Designing an antibody Fv against Veg protein

The target was the Veg protein from Bacillota.

Target sequence (residues cited without a prefix): MREIGQSIVEAKARVQKIVGIPVLVKINGGRGKSSLYHGKVTALFPSIFTVELEGGEKRTFSYSDVHTKNVLFLKSKDSD

Starting Fv (heavy chain H:, light chain L:, each numbered sequentially): VH: EVQLQQSGPELVKPGASVKISCKASGYTFTDYRMNWMKQSPEKSLEWIGEIKPKKDKTTDNQKFKAKATLTVDKSSSTAYMQLKSLTSEDSAVYYCARSSGAYWGQGTSVTVSS VL: DIVLTQSPASLAVSLGQRATISCRASESVVEDDYNQLQWYQQKPGQPPKVLIYAAKYLASGVPARFSGSGSGTDFSLNIHPVEEDDIAMYFCQQRKKPPLTFGGGTKLEIK

Co-folded model of the target and the binder:
């Protein structure tokens, strides 16, 4: 079962490709609730990364959060 | 903190031109599109167009193509809108806004008096 | 152009009650599985303030008493319970395709 390890590597690569690029950030909560924000990945670390959301709020996610689809990055029409 | 600071109110005569500025601070200016809107007292908000600062490329509402010209100065992080051949119908409040709609300038009142 | 029709043009609601504002688009505003429909609040002398992205997602800092619903062409903004601070104009906007267009607005008053 190599898929899980490769999926985390793939998640990290996807986050690296969008550093500094305005994106839509979908955050899936419990009970079927989700939130959608305009944001930008601003810093990368070995297991986590930082997203700045509109309004100035900073959030931290792990690459596992991307792999499990607890956070998704969507193309934004607002980027240059 | 993101701010869009617009130039002050304009009182002008018919036929003149004005150039409204929108100075951006608190973010990387070239990463985001800038939009311009018109709001007159009798009318809803109207989208004039947008400019991509990095590419210096616009998408214009055809209704405003002959009226408005959008430009940027990347070195000063400032967007501009020039309105030409002004008539009383151009009297309105004009806004710049970052494309998501989360950040708007304070508005610039333009009054065209005969 | 995609035409947005808001109704009613004016609405008076008692404190604590529900206000419902409708926005109807002349064609679908769906793009990439999201409704490209945004709601704004505008108080006198101020620029518009975004309330809701993509028909239903609250913007940062917006109170939970605001909610959005609908899909395709028919959308609603709900305010419950209505508070005095909600006296404002409300606009919908489609962001699917240029020219980006706004509804005509709805004025909310407290009776």
């Amino acid at each position: 079962m190599r898929e899980i390890g490769q999926s985390i590597v793939e998640a990290k690569a996807r986050v690296q490709k969008i550093v500094g690029i305005p994106v839509l950030v979908k955050i899936n909560g419990g009970r079927g609730k989700s939130s959608l924000y305009h944001g930008k990945v601003t810093a990368l670390f070995p297991s986590i990364f930082t997203v700045e959301l509109e309004g100035g709020e900073k959030r931290t996610f792990s690459y596992s959060d991307v792999h499990t689809k607890n956070v998704l990055f969507l193309k934004s029409k607002d980027s240059d | 903190e993101v701010q869009l600071q617009q130039s002050g109110p304009e009182l002008v005569k018919p036929g003149a031109s004005v150039k409204i500025s929108c100075k951006a601070s608190g973010y990387t200016f070239t990463d985001y599109r800038m939009n311009w809107m018109k709001q007159s007292p009798e009318k809803s908000l109207e989208w004039i167009g947008e400019i991509k600062p990095k590419k210096d490329k616009t998408t214009d509402n055809q209704k405003f193509k002959a009226k408005a010209t959008l430009t940027v100065d990347k070195s000063s992080s400032t967007a501009y809108m020039q309105l030409k051949s002004l008539t009383s119908e151009d009297s309105a409040v004009y806004y710049c806004a970052r494309s998501s709609g989360a950040y708007w300038g304070q508005g610039t009142s333009v009054t065209v008096s005969s | 152009d995609i035409v947005l029709t808001q109704s009613p043009a004016s609405l008076a609601v008692s404190l604590g009650q529900r206000a419902t504002i409708s926005c109807r688009a002349s064609e679908s505003v769906v793009e990439d599985d999201y409704n490209q429909l945004q709601w704004y609040q505008q108080k006198p002398g101020q620029p518009p303030k975004v309330l809701i992205y993509a028909a239903k997602y609250l913007a940062s800092g917006v109170p939970a008493r605001f909610s959005g619903s609908g899909s395709g062409t028919d959308f609603s903004l709900n305010i419950h319970p209505v508070e005095e601070d909600d006296i404002a104009m409300y606009f919908c906007q489609q962001r699917k395709k240029p020219p980006l267009t706004f509804g005509g607005g709805t004025k909310l008053e407290i009776k």

All structures and binding outcomes here were predicted from models of the binder and target together, and none was measured.

Trial 1 made the replacement H:R98→K in CDR-H3, and predicted affinity decreased sharply. The arginine had made no consistent contact with the target, yet with lysine the complex could not be modelled reliably. The contacts did not explain the loss, and the starting design remained the running best.

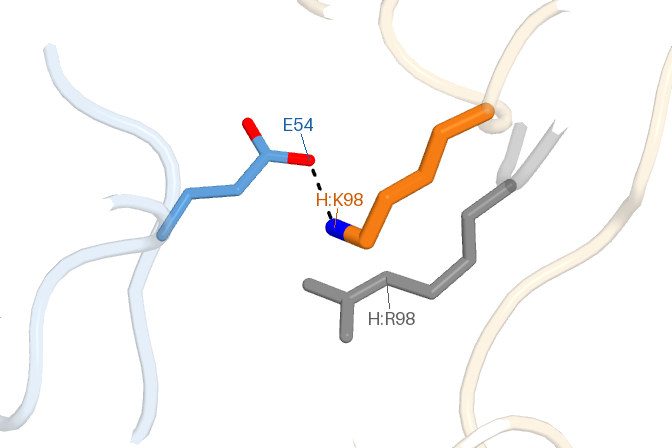
H:R98→K is shown with target E54, the old side chain in gray, the new one in orange and the target in blue. Each close-up shows one of several predicted models, with close polar atoms joined by dashes; the discussion ignores those that don't recur across predictions.

Trial 2 tried H:S100→D, also in CDR-H3, and brought a large decrease in predicted affinity. The serine had rested against H38 and hydrogen-bonded to D78 through its own backbone. The variant had no dependable binding mode to inspect, but a carboxylate would probably be unwelcome so near the target's acidic E54 and D78.

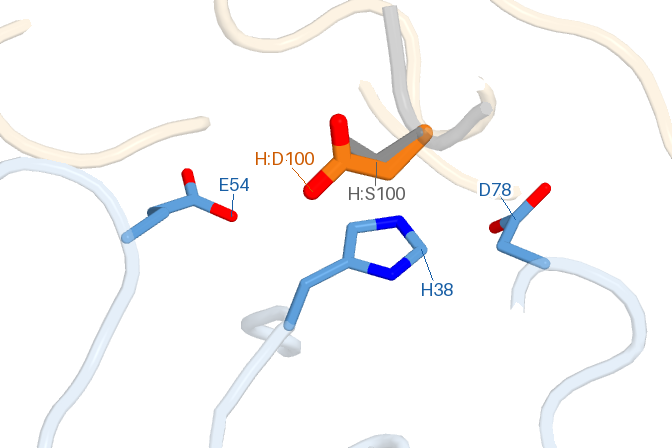
H:S100→D is shown with target H38, E54 and D78.

Trial 3 combined H:Y103→Q in CDR-H3 with L:E31→W in CDR-L1. Predicted affinity decreased steeply. The tyrosine had lain against E54 and hydrogen-bonded to the backbone of G55, while the glutamate had formed a salt bridge with K77. Losing either the ring or the charge pair could have been costly, but the variant's placement was too uncertain to tell.

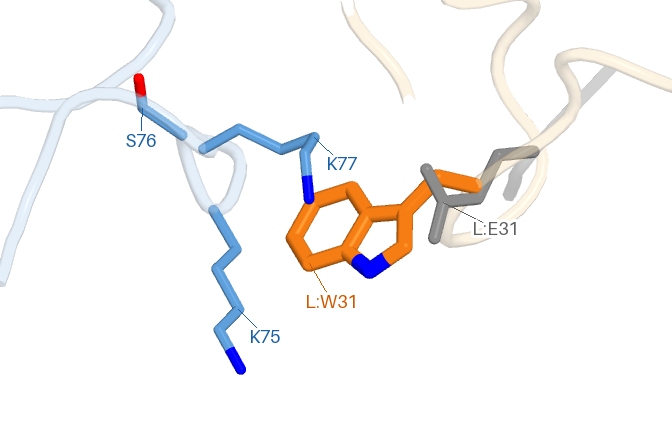
L:E31→W is shown with target K75, S76 and K77.

In trial 4, H:K54→R in CDR-H2, H:R98→K and L:Y34→L in CDR-L1 together increased predicted affinity. H:K98 formed a salt bridge with E54, which the arginine had not done. H:R54 kept its backbone hydrogen bond to D80 but lost the packing there, and L:L34 only grazed L24 and L74, where the tyrosine had contacted L74 and hydrogen-bonded to K26. Elsewhere, H:Y32 left K40, and hydrogen bonds from L:Y53 to E54 and from the L:R95 backbone to K77 disappeared.

The new salt bridge was an attractive explanation, but the same lysine had fared badly alone in trial 1, so its effect evidently depended on its companions. All three replacements were carried forward as the running best.

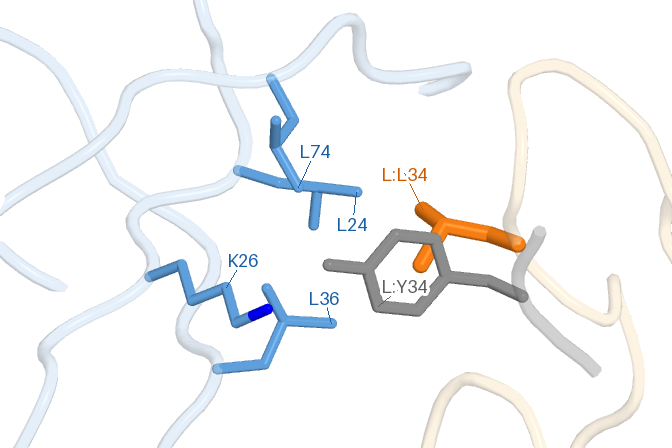
L:Y34→L is shown with target L24, K26, L36 and L74.

Trial 5 tested H:S100→T alone, and predicted affinity decreased. In the running best, the serine touched H38, hydrogen-bonded to E54 and reached D78 through its backbone. Threonine kept the H38 contact and the E54 bond and added packing against E54, but lost the backbone bond to D78.

The neighbours shifted too. H:R33 in CDR-H1 gained a salt bridge and a backbone hydrogen bond with D78 while losing its bond to the S79 backbone, H:K52 bonded to the K77 backbone, and H:S99 no longer rested on D78. In this setting, the extra methyl group seemed to disturb the hold on the target's C-terminal tail, K77 to D80. Serine was retained.

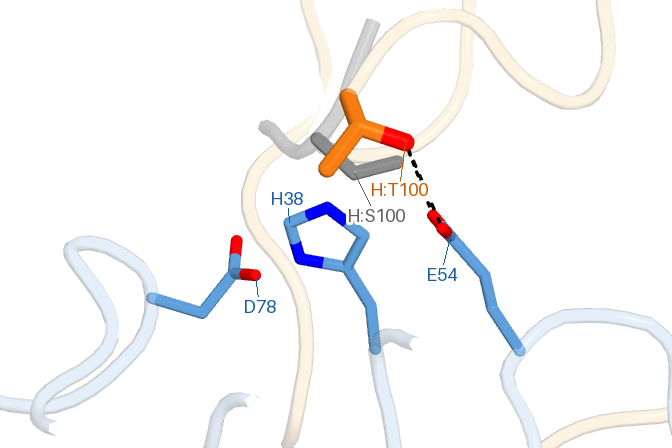
H:S100→T is shown with target H38, E54 and D78.

Trial 6 introduced H:S100→R, H:Y103→R and, in CDR-L3, L:R95→Q, with a large decrease in predicted affinity. H:R100 gave up the serine's contacts and lay against K77, bringing like charges together. H:R103 lost the tyrosine's hold on E54 and G55, and L:Q95 only brushed K77, much as the arginine had brushed K77 and D78. L:Y53 regained its bond to E54, but the H:K98 salt bridge and the bond from the L:K96 backbone to K77 were lost. Adding positive charge near an acidic patch had apparently not been enough, since neither new arginine found an acidic partner.

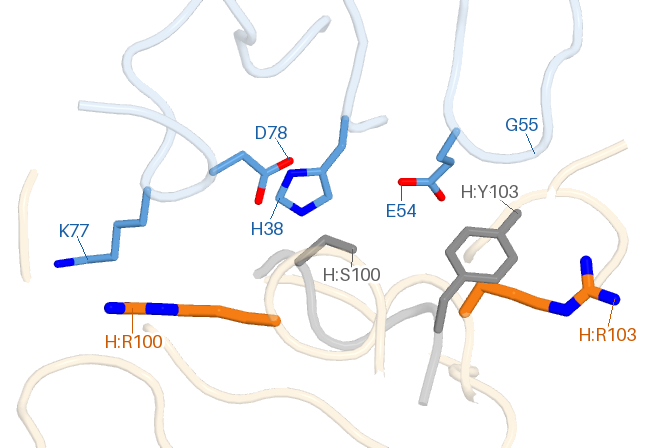
H:S100→R and H:Y103→R are shown with target H38, E54, G55, K77 and D78.

Trial 7 brought together H:D31→T in CDR-H1, H:K52→Y in CDR-H2 and H:S100→A. Predicted affinity decreased markedly. H:T31 reduced the aspartate's salt bridge with K40 to a hydrogen bond and lost the backbone pairing with D80. H:A100 still touched H38 but no longer bonded to E54 or D78. H:Y52 kept the lysine's contact with D80 and added a hydrogen bond, while H:Y32, H:R33 and H:Y103 also gained contacts. Those gains probably could not offset the lost charge pair and hydroxyl, although no replacement was isolated.

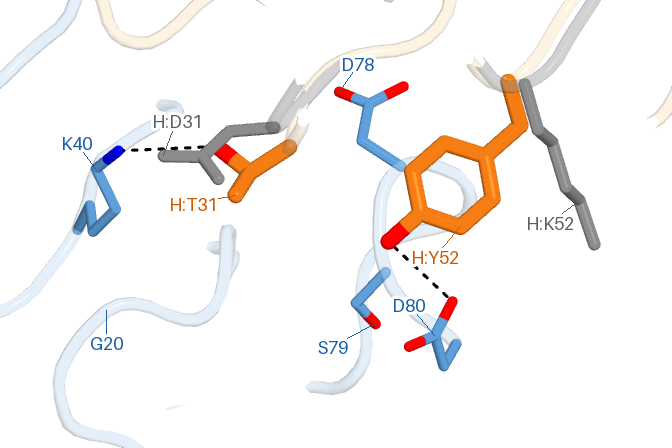
H:D31→T and H:K52→Y are shown with target G20, K40, D78, S79 and D80.

Trial 8 changed only L:Y57→Q, in CDR-L2, and the decrease in predicted affinity was large. The tyrosine had lain along S34, S35 and L36 on a target strand, and without it no trustworthy complex emerged. A broad, flat ring probably covered that stretch in a way a flexible amide could not.

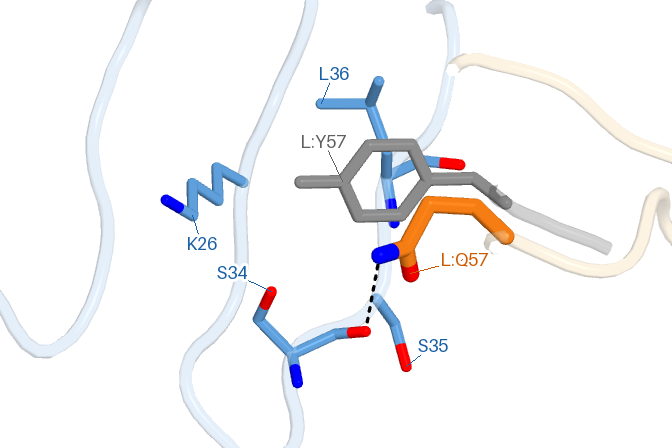
L:Y57→Q is shown with target K26, S34, S35 and L36.

With H:S100→N and L:R95→S in trial 9, predicted affinity decreased. The asparagine made only a glancing contact with H38 and neither of the serine's hydrogen bonds. L:S95 gained a backbone bond to K77, which the arginine had merely brushed. Nearby, H:D31 settled against P22 and K40 and H:R33 against K77, but contacts from H:Y32 to P22, H:R33 to S79 and H:S99 to D78 were lost. An amide seemed a poor substitute for the small hydroxyl at H:100, though the light-chain change may have contributed.

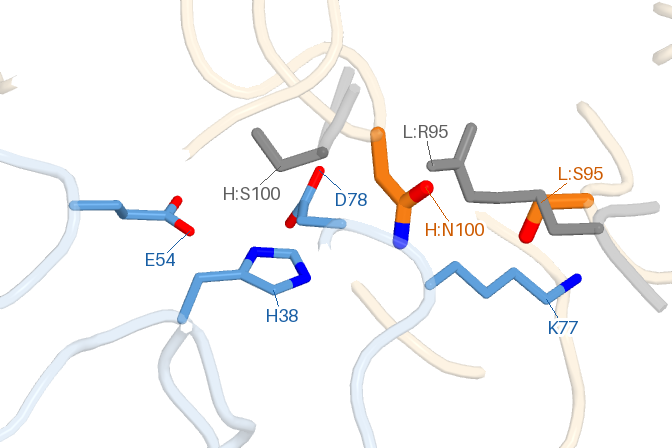
H:S100→N and L:R95→S are shown with target H38, E54, K77 and D78.

Trial 10 paired H:S100→K with H:Y103→F, and predicted affinity decreased greatly. Both replacements removed hydroxyls from residues that had hydrogen-bonded to the target, the serine to E54 and the tyrosine to the G55 backbone. The long lysine may also have been hard to accommodate beside H38, but the binding mode was too uncertain to check.

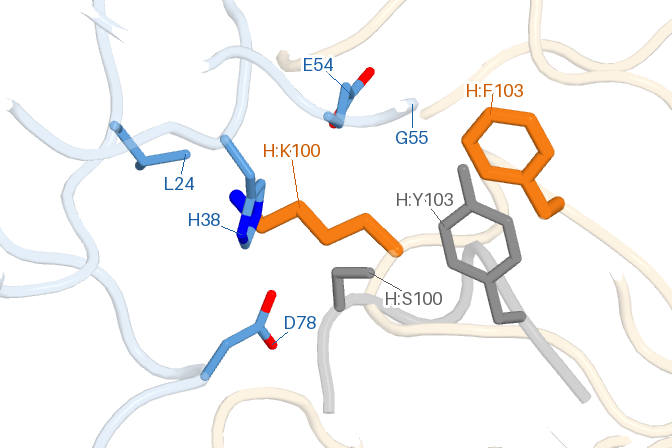
H:S100→K and H:Y103→F are shown with target L24, H38, E54, G55 and D78.

Trial 11, with H:Y32→E in CDR-H1 and L:Y57→N, also gave a large decrease in predicted affinity. H:Y32 had leaned on P22 and D78, and L:Y57 on the strand from S34 to L36. The variant could not be placed convincingly. Both aromatic surfaces were gone, and the glutamate would presumably have put a negative charge beside D78.

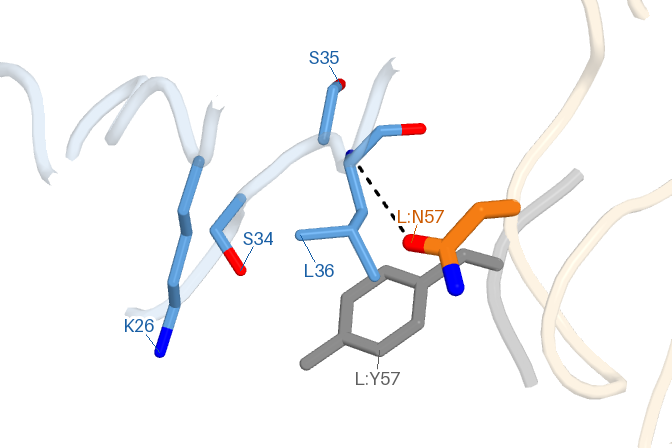
L:Y57→N is shown with target K26, S34, S35 and L36.

Trial 12 made H:R33→K, H:S100→L and, in CDR-L1, L:Q36→N. Predicted affinity decreased heavily, and the modelled complex was unreliable. H:R33 had rested on D78 and hydrogen-bonded to the backbone of K77 and S79, a span that lysine's single amino group would struggle to reproduce. Leucine could not have supplied the serine's bond to E54. L:Q36 had scarcely reached K77, so the heavy-chain changes were the likelier causes.

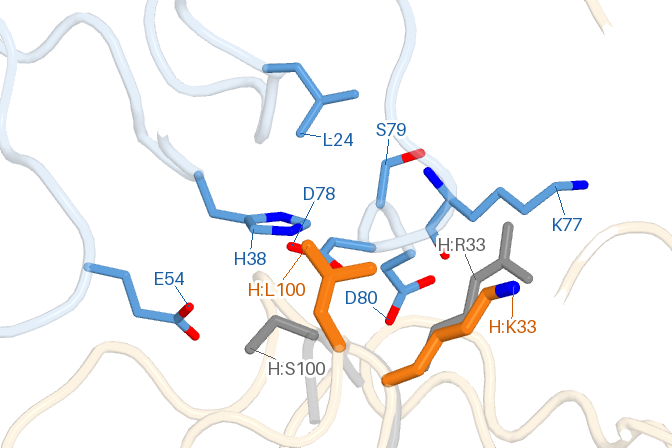
H:R33→K and H:S100→L, with the variant laid onto the earlier design's pose, are shown with target L24, H38, E54, K77, D78, S79 and D80.

Trial 13 tried L:Q36→Y and left predicted affinity essentially unchanged. The ring made fuller contact with K77 than the glutamine had, L:R95 formed a salt bridge with D78, and H:D31 met P22. However, H:S99 and the H:S100 backbone lost their hydrogen bonds to D78. Gains and losses appeared to cancel, and the running best stayed as it was.

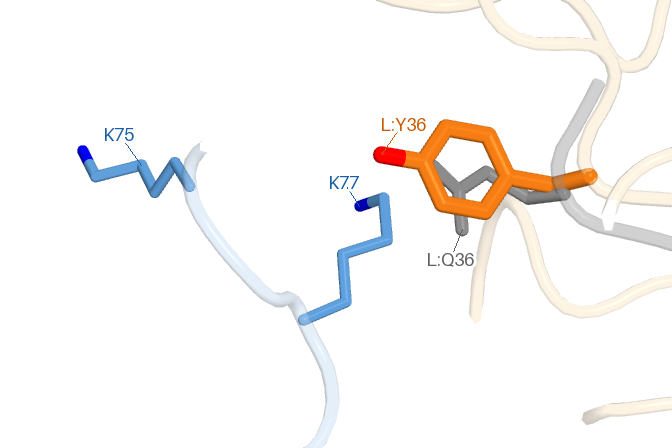
L:Q36→Y is shown with target K75 and K77.

Trial 14 made two replacements in CDR-H2, H:K52→R and H:D56→G, and predicted affinity increased. H:R52 lay against D80 as the lysine had, and neither residue at H:56 made a consistent target contact. The difference appeared in the neighbours, with H:P53 and H:R54 now also resting on D80. Glycine may have let the loop close around the end of the target, and removing an acid may have eased the approach of the acidic tail. The arginine's share could not be separated, and both replacements entered the running best.

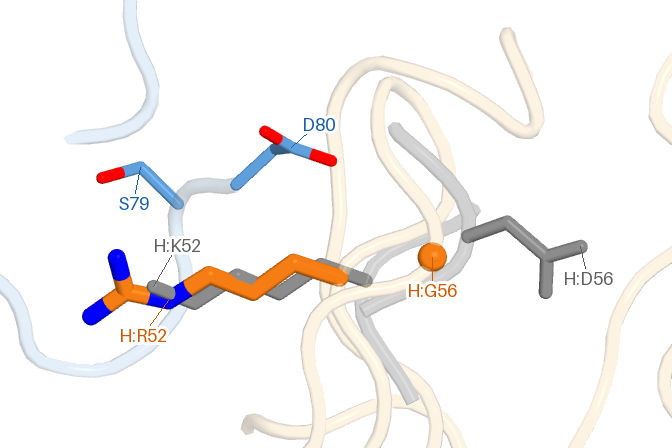
H:K52→R and H:D56→G are shown with target S79 and D80.

In trial 15, H:S99→T in CDR-H3, L:Q36→T and L:Y57→N produced a large decrease in predicted affinity. H:T99 stayed against D78 but lost the serine's hydrogen bond to its backbone, and L:T36 gave up a faint contact with K77. L:N57 touched L36 and bonded to its backbone but did not cover S35 as the tyrosine had. H:Y103 also lost its bond to G55. As in trials 8 and 11, an amide at L:57 accompanied a steep loss, again suggesting that the ring mattered.

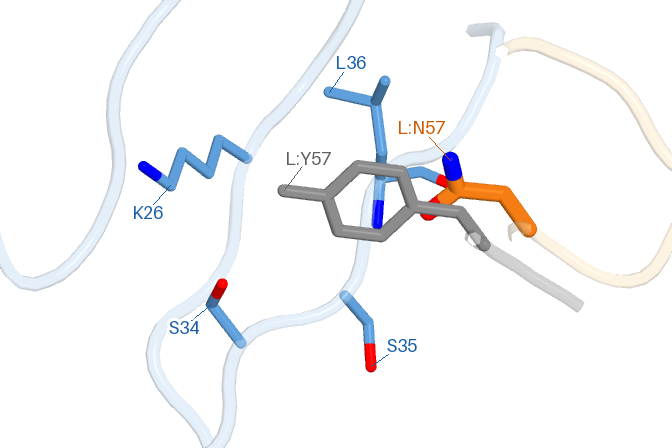
L:Y57→N is shown with target K26, S34, S35 and L36.

Trial 16 tested H:S99→N by itself, and predicted affinity decreased. Asparagine kept the contact with D78 and reached H38 as well, but did not make the serine's hydrogen bond to the D78 backbone. Since threonine had lost that bond too, serine probably had the size and geometry to make it, and extra contact did not compensate.

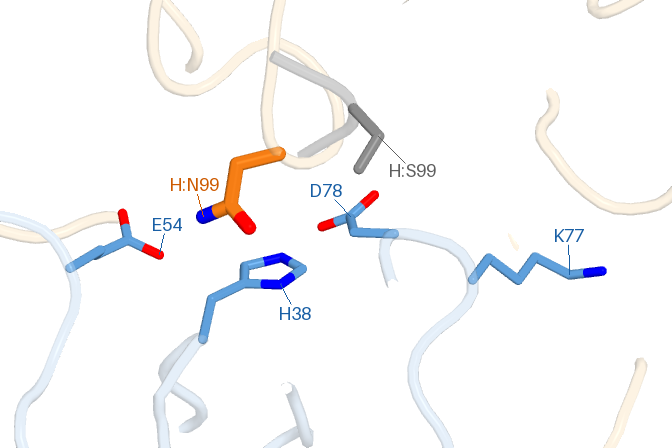
H:S99→N is shown with target H38, E54, K77 and D78.

Trial 17 applied H:S100→T to the running best, and predicted affinity increased. As in trial 5, threonine kept the H38 contact and the E54 hydrogen bond, added packing against E54 and lost the backbone bond to D78. This time it also nestled against D78, and H:R33 and H:S99 kept their hold on the tail. H:D31 gained contact with P22, and L:Q36 with K77. The two backgrounds differed only at H:52 and H:56, so the altered CDR-H2 may have steadied the tail enough for the methyl group to fill space without disrupting it. This variant became the running best.

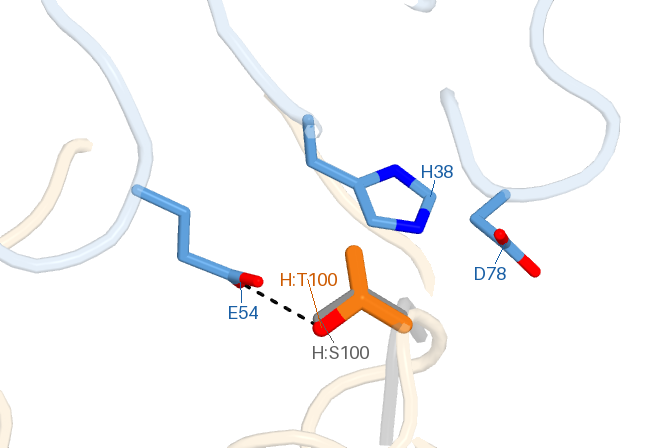
H:S100→T is shown with target H38, E54 and D78.

Trial 18 combined H:Y32→N, H:S99→N and the framework replacement L:Y53→I. Predicted affinity decreased sharply, with no well-defined complex. H:Y32 had contacted P22 and D78, H:S99 had bonded to the D78 backbone, and L:Y53 had lain against H38 while hydrogen-bonding to E54. H:S99→N had already been unfavorable alone, and removing two tyrosines probably deepened the loss.

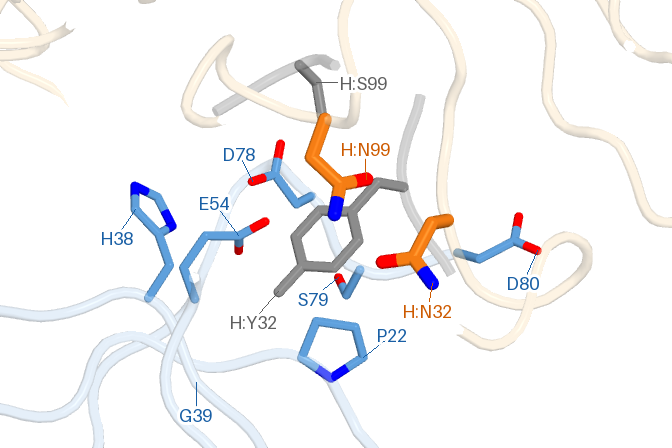
H:Y32→N and H:S99→N are shown with target P22, H38, G39, E54, D78, S79 and D80.

The best design overall came from trial 17 and carried H:K52→R, H:K54→R, H:D56→G, H:R98→K, H:S100→T and L:Y34→L. Its predicted affinity was far higher than that of the starting design, and its interface was modelled with confidence.

Final sequences: VH: EVQLQQSGPELVKPGASVKISCKASGYTFTDYRMNWMKQSPEKSLEWIGEIRPRKGKTTDNQKFKAKATLTVDKSSSTAYMQLKSLTSEDSAVYYCAKSTGAYWGQGTSVTVSS VL: DIVLTQSPASLAVSLGQRATISCRASESVVEDDLNQLQWYQQKPGQPPKVLIYAAKYLASGVPARFSGSGSGTDFSLNIHPVEEDDIAMYFCQQRKKPPLTFGGGTKLEIK

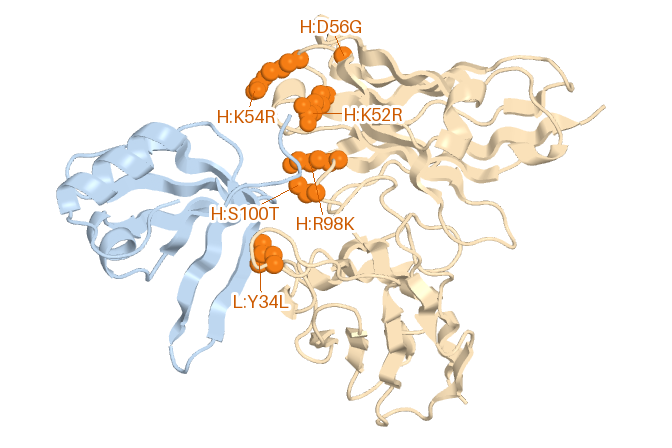
The whole final complex is shown with the target in pale blue, the binder in pale orange and the side chains that differ from the start as orange spheres.

The predictions favored a binder that held the target's tail from several sides. H:R33 and a serine at H:99 bonded to its backbone, L:R95 paired with D78, and L:E31 and the L:K96 backbone held K77. H:R52, H:P53 and H:R54 surrounded D80, with glycine nearby at H:56. On the body of the target, the favored design placed an acid at H:31 against K40, a lysine at H:98 against E54, and a small hydroxyl side chain at H:100 between H38, E54 and D78. Tyrosines covered the flanks: H:Y32 at P22, H:Y103 at E54, L:Y53 at H38 and E54, and L:Y57 along S34 to L36. Several of these preferences rested only on contacts and combined replacements.

The predictions disfavored amides in place of the L:57 ring, anything tried that was larger than serine at H:99, and charged, bulky or hydroxyl-free side chains at H:100. They favored H:K98 and H:T100 only in the right company, so a replacement that lowered predicted affinity once could be worth revisiting after other positions had changed.